# A Nanobody Against a DivIVA Domain-Containing Protein

The starting design is a nanobody that sits against helices, strands and a loop of a DivIVA domain-containing protein from Actinomycetes. All structures here are computed models, and all outcomes are predictions drawn from them, not measurements.

Target: MSTGEDLATRKIPRSSTGYDRVEVDAFLARAAANLDGRGAMTSTEVRNTRFSTTSGLLGRGYQVQAVDALLDDLEQELRFRGR

Starting binder: QVQLVESGGGLVQAGGSLRLSCAASRRLRGGYTMAWFRQAPGKEREFVAKISESGSSTTYGDSVKGRFTISRDNAEYLVYLQMDSLKPEDTAVYYCAALYSGDGSTRPGDYHYWGQGTQVTVSS

Modelled complex:
């Protein structure tokens, strides 16, 4: 993961019992802006970020494992940048 | 990637004790309830115990109440299951699991991360 565009274009599998998609999308949009420009987002903030989960109907969320992996990559990138 | 690894299983005589440990490779993203399940041959996975992220709320399966104690050490990313007064019917593979939910669940199908399991065998 090297740019905000890389983050913003990442496809995330859906799941009926996953992370709330609106909350994840909002966080990733902010993260993408931070990778492309000046921002205050830190690796610790990414590590501590929480999302609501879906009710399990109609596949409304993002697969937990995929989001966790994506945020792990983001956290490592921010650490590499000294943030 | 989070990996869960159980340890502490083995062979023990009835009436004895074992302490199982579950290590996470890194702190799970916040909000995870941790649980133990077990599965004996030919049976479905049975809920054993769960503990909230803070450690303040614990729930036990009826068959283990008063004999088993779940606890966690969040600074070390560890979850424990102390098993006392063991019986032959406690023989099973014990699994550590994690669910991203404040309230947790007793259903195995709700859990997002699973360990490989550790065998506990209680001889008479």

Numbering is sequential along each chain, not by an antibody scheme. In the binder's CDR1 loop, Arg26 and Arg29 form salt bridges with target Asp72 and Asp68, respectively. In CDR2, Glu53 pairs with target Arg50. In CDR3, Tyr100 lies against target Tyr19, Arg50, Phe51 and Thr53, while binder His112 and Tyr113 meet the helix around target Gln65.

Each trial edits the parent, the best binder so far, which is replaced only when a variant improves on it.

## The aromatic contacts and CDR1

Problem 1. What's the verdict on G30P+Y100E?

Solution. Unfavourable, with weaker predicted binding. Glutamate removes the ring resting on target Tyr19 and Phe51, and proline restricts a flexible backbone. No reliable pose emerges to separate their effects.

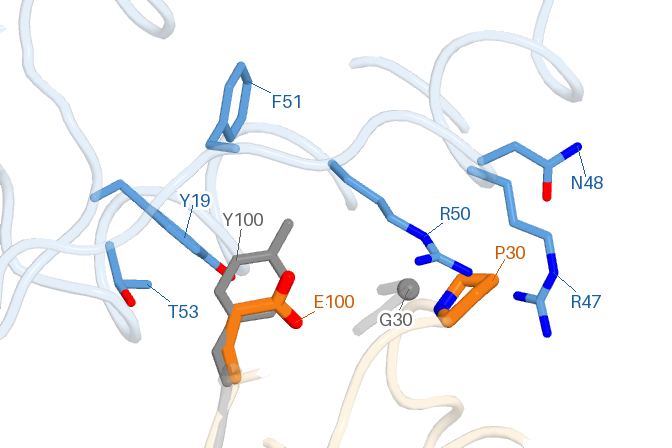
G30P+Y100E, with old side chains gray, new ones orange, and target residues including Tyr19, Arg50 and Phe51 blue. Throughout, dashed lines are the polar contacts of just the one model drawn; some don't hold up in repeat predictions, and the text doesn't count them.

Problem 2. Is binding impaired by G30N+Y100W?

Solution. Yes, it is predicted to be. Both residues grow beside target Arg50, so crowding is possible, but the binder's placement is too uncertain to tell.

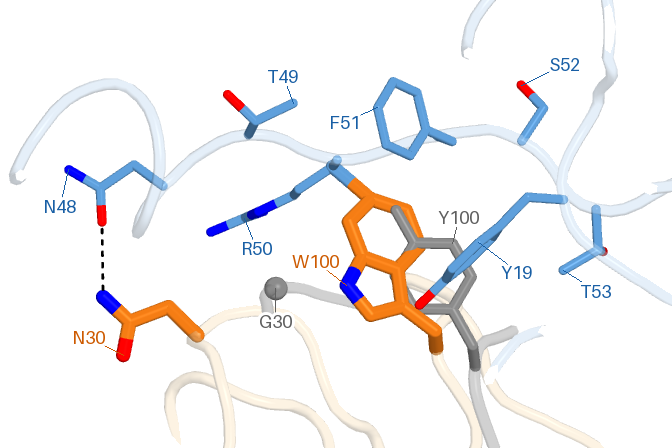
G30N+Y100W near target Tyr19, Arg50 and Phe51.

Problem 3. Suppose G30S+Y32T were introduced. What would happen to binding?

Solution. It would be expected to weaken. Threonine may be too short for Tyr32's hydrogen bonds to target Tyr19 and Asp68, though no dependable pose confirms this, and Ser30 may contribute.

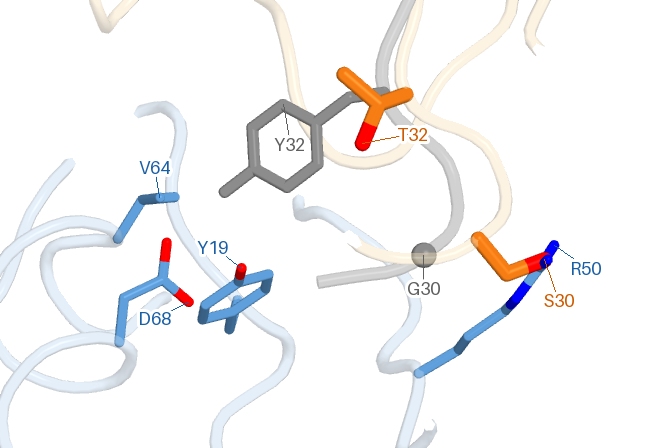
G30S+Y32T overlaid on the parent's pose, near target Tyr19, Arg50 and Asp68.

Problem 4. What's the verdict on L28P?

Solution. Favourable: predicted binding improves greatly, and the edit is kept. Leu28 has no lasting target contact, whereas Pro28's backbone hydrogen-bonds to target Arg50. Binder Arg26 gains a bond to target Arg47's backbone, and binder Arg29 pairs backbone to backbone with target Phe51. Proline probably shapes the loop to fit, outweighing the loss of binder Tyr32's hydrogen bonds.

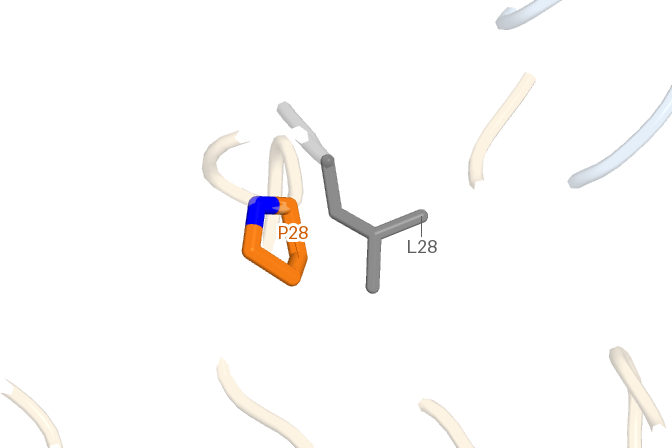
L28P, with no target residue close enough to draw.

Problem 5. Is binding impaired by R29Y?

Solution. Yes, in the model. Tyrosine keeps the backbone bond to target Phe51 and hydrogen-bonds to Asp72, but gives up salt bridges with target Asp68, Asp72 and Glu75. This acidic patch appears to prefer a positive charge.

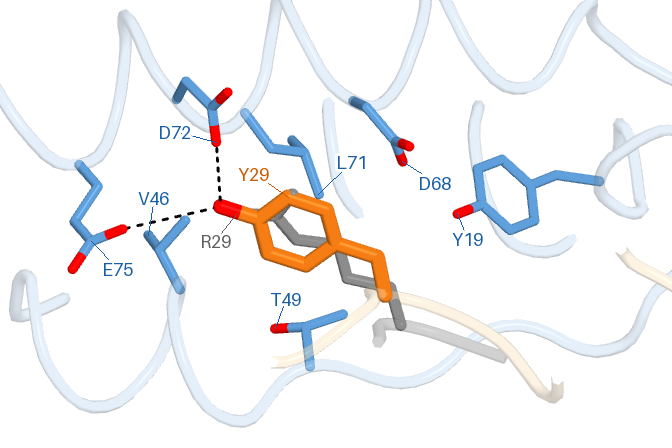
R29Y near target Asp68, Asp72 and Glu75.

## Where CDR1 and CDR3 meet the target

Problem 6. Suppose the binder carried G31D+L99F. How would binding respond?

Solution. It is predicted to improve, and both edits carry forward. Where glycine only grazes target Arg50, Asp31 forms a salt bridge. Phe99 rests on target Thr17, which leucine hardly reaches. Either the charge pairing or the broader packing could explain the gain.

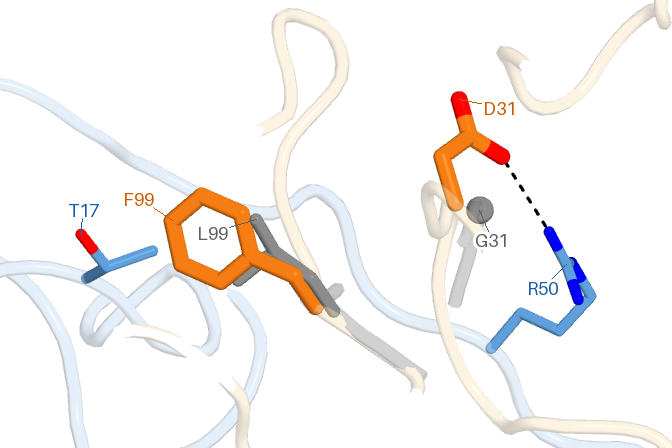
G31D+L99F with target Thr17 and Arg50.

Problem 7. What's the verdict on R26Q+Y100M?

Solution. Unfavourable, with weaker computed binding. Gln26 hydrogen-bonds to target Arg47 but lacks arginine's salt bridges to Asp72 and Glu75. Met100 gains a backbone bond to target Thr53 but stops packing against it and Tyr19. Either loss could matter.

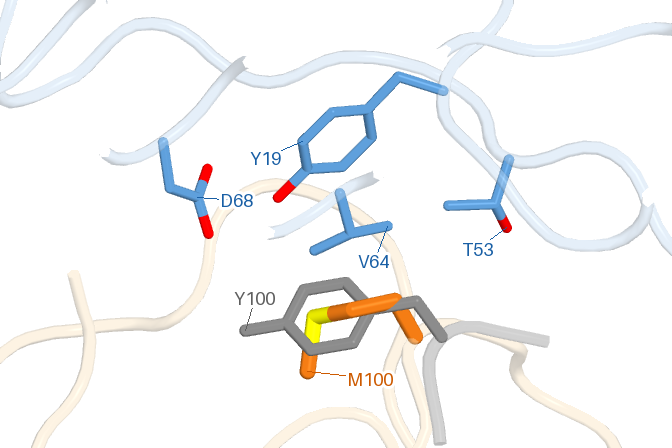
Y100M near target Tyr19, Thr53 and Val64.

Problem 8. Is binding impaired by R26Y+D31Y?

Solution. Yes, modelled binding weakens. Tyr26 trades salt bridges with target Asp72 and Glu75 for a hydrogen bond to Asp72, and binder Tyr31 only brushes target Arg50. Neutral rings seem poor substitutes for these charge pairs.

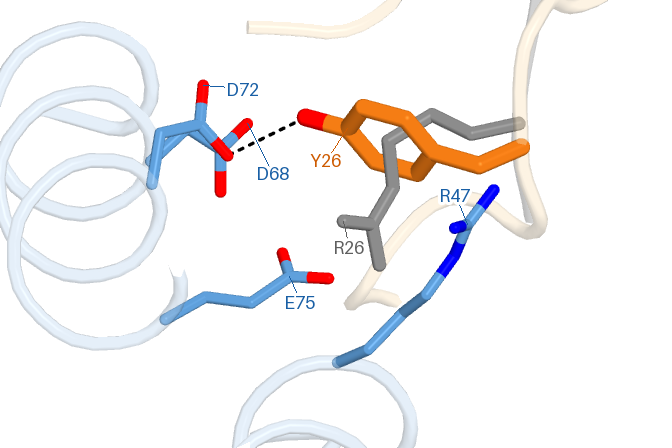
R26Y near target Arg47, Asp72 and Glu75.

Problem 9. Suppose Y100S were introduced. What would happen?

Solution. Predicted binding would fall sharply. Serine still touches target Val64 but loses Tyr19 and Thr53. This lone edit suggests that the ring is needed to cover that surface.

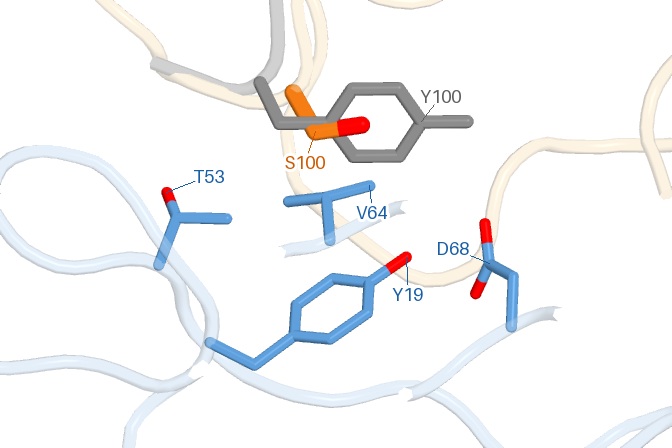
Y100S near target Tyr19, Thr53 and Val64.

Problem 10. What's the verdict on R26Q+D31N?

Solution. Unfavourable: predicted binding drops. Gln26 merely leans on target Arg47, without the bridges to Asp72 and Glu75. Binder Asn31 reduces the salt bridge with target Arg50 to a hydrogen bond. Polarity apparently cannot replace charge at one or both positions.

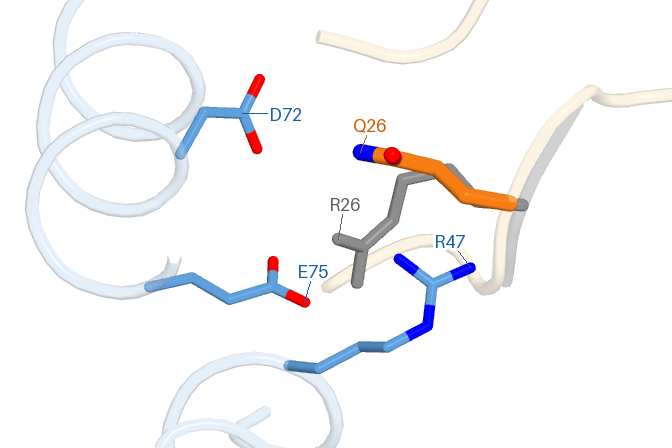
R26Q near target Arg47, Asp72 and Glu75.

Problem 11. Is binding impaired by G30A+Y100F?

Solution. Not at all; it is predicted to be enhanced, and both edits join the parent. Ala30's methyl settles against target Tyr19, which glycine only skims. Phe100 keeps a ring on target Tyr19 and Val64, and its backbone bonds to Thr53. This patch plausibly suits more nonpolar side chains, though neither edit can take sole credit.

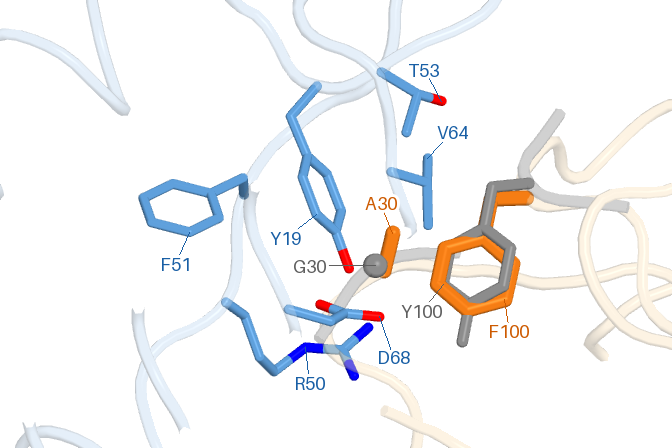
G30A+Y100F near target Tyr19, Thr53 and Val64.

## The target's acidic helix

Problem 12. Suppose the binder carried R29F+S52D. How would it fare?

Solution. Binding would be expected to weaken greatly, and no trustworthy pose is found. Phenylalanine cannot reproduce Arg29's salt bridges with target Asp68 and Asp72. Binder Ser52 has no stable contact to lose, but a new charge there may also matter.

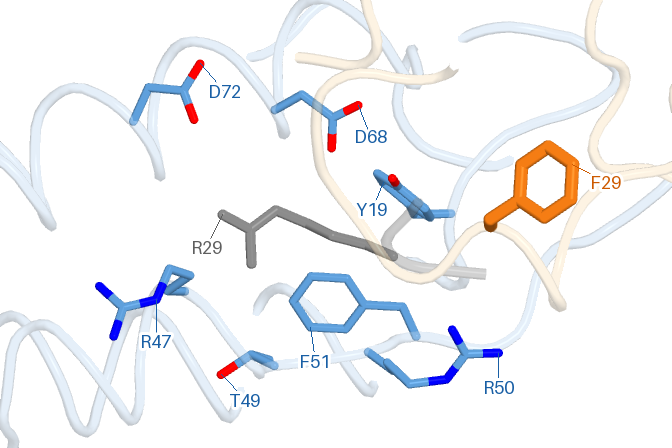
R29F overlaid on the parent's pose, near target Tyr19, Asp68 and Asp72.

Problem 13. What's the verdict on R29A?

Solution. Strongly unfavourable for predicted binding. Alanine retains contact with target Tyr19 and the backbone bond to Phe51. It loses the bridges to target Asp68 and Asp72, packing on Leu71, and bonds to the Val46 and Thr49 backbones. The arginine side chain thus looks like an anchor.

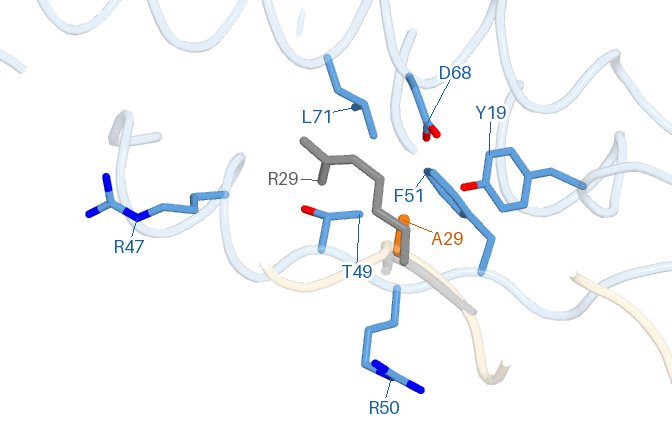
R29A near target Tyr19, Phe51, Asp68 and Leu71.

Problem 14. Is binding impaired by R26Q+R29F?

Solution. Yes, severely, by prediction. The edits remove the arginine bonded to target Arg47's backbone and the one bridging Asp68 and Asp72. The variant cannot be placed with confidence, so its contacts are unknown.

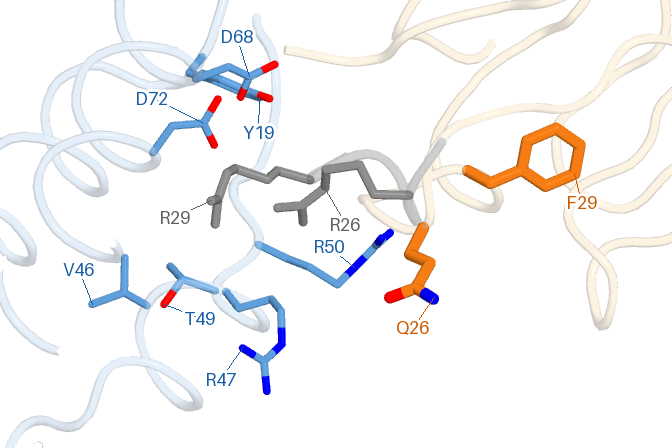
R26Q+R29F overlaid on the parent's pose, near target Arg47, Asp68 and Asp72.

## Along the target strand at Thr17 and Tyr19

Problem 15. Suppose P28A+H112Y were introduced. What would happen?

Solution. Computed binding would weaken greatly. Ala28 keeps the backbone bond to target Arg50 but lacks proline's rigidity. Tyr112 hydrogen-bonds to target Thr17 yet loses histidine's backbone bond to Gln65, and binder Phe99 leaves Thr17. Either edit could be responsible.

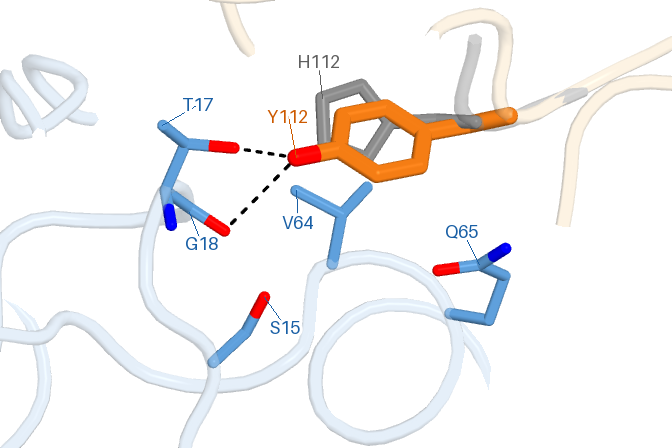
H112Y near target Thr17, Gly18, Val64 and Gln65.

Problem 16. What's the verdict on R29F+A30G?

Solution. Unfavourable, with far weaker predicted binding and no settled pose. The binder gives up both the charge facing target Asp68 and Asp72 and the methyl on target Tyr19. The result fits the other replacements of Arg29.

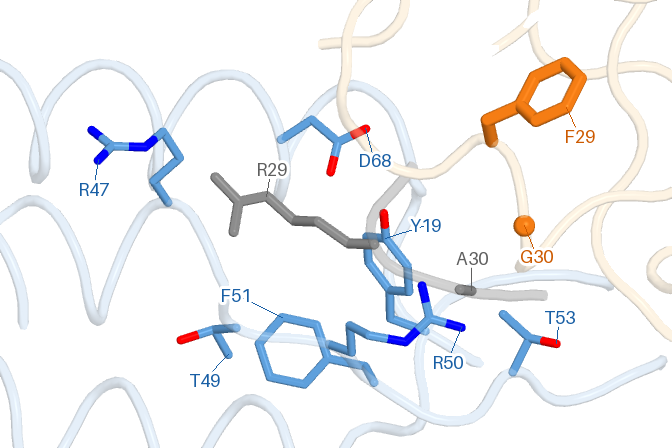
R29F+A30G overlaid on the parent's pose, near target Tyr19, Phe51 and Asp68.

Problem 17. Is binding impaired by H112Y alone?

Solution. Yes, predicted binding falls steeply even with Pro28 intact. Despite a new hydrogen bond to target Thr17, tyrosine loses packing on target Val64 and the backbone bond to Gln65. Binder Phe99 and Phe100 also lose target Thr17 and Tyr19, respectively, suggesting that the larger ring displaces its neighbours.

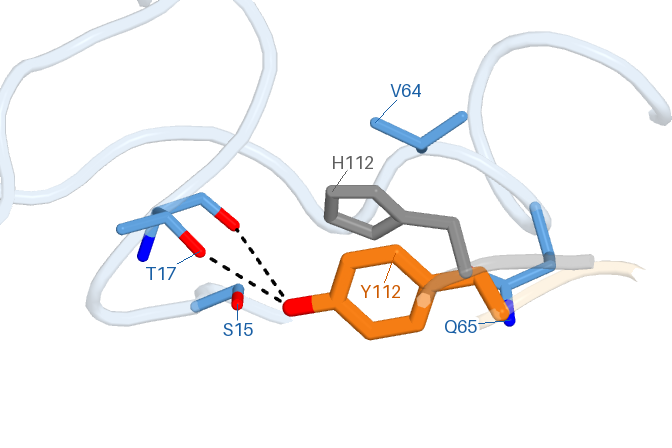
H112Y near target Ser15, Thr17, Val64 and Gln65.

Problem 18. Suppose the binder carried A30G+F99S. How would binding respond?

Solution. It is predicted to weaken. Gly30 gains a backbone bond to target Arg50 but no longer rests on Tyr19, and binder Ser99 loses target Thr17. New salt bridges from the binder's arginines apparently cannot offset the lost packing.

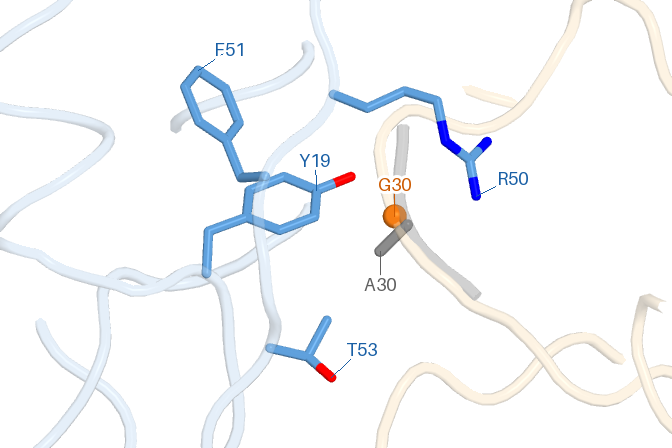
A30G near target Tyr19, Arg50, Phe51 and Thr53.

## The whole interface

The best design comes from trial 11 and carries L28P+G30A+G31D+L99F+Y100F. It is predicted to bind far better than the start, with a confidently modelled interface.

Final binder: QVQLVESGGGLVQAGGSLRLSCAASRRPRADYTMAWFRQAPGKEREFVAKISESGSSTTYGDSVKGRFTISRDNAEYLVYLQMDSLKPEDTAVYYCAAFFSGDGSTRPGDYHYWGQGTQVTVSS

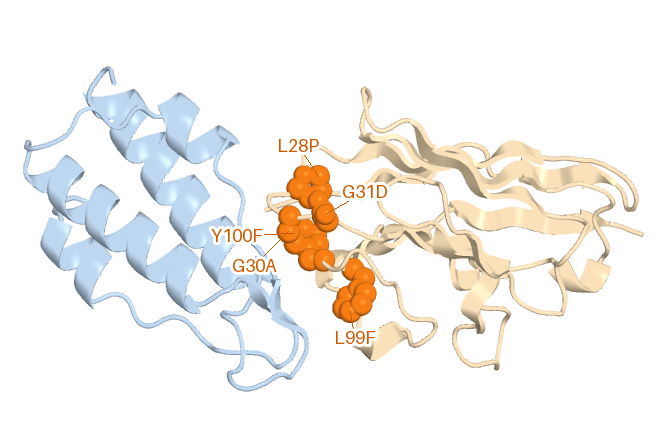
The final complex, with the target pale blue, the binder pale orange, and side chains that differ from the start as orange spheres.

In CDR1, the predictions favour proline at 28, probably to set the backbone against target Arg50 and Phe51, and arginine at 29 to pair with target Asp68 and Asp72. Paired edits also support binder Arg26 beside target Arg47, a small alanine at 30 against target Tyr19, and an acidic residue at 31 facing target Arg50.

In CDR3, they favour phenylalanine at 99 on target Thr17, a phenylalanine-sized ring at 100 over target Tyr19 and Val64, and a compact histidine at 112. They argue against neutralizing the charges at binder positions 26, 29 and 31, putting small polar residues at 99 or 100, and enlarging 112 to tyrosine.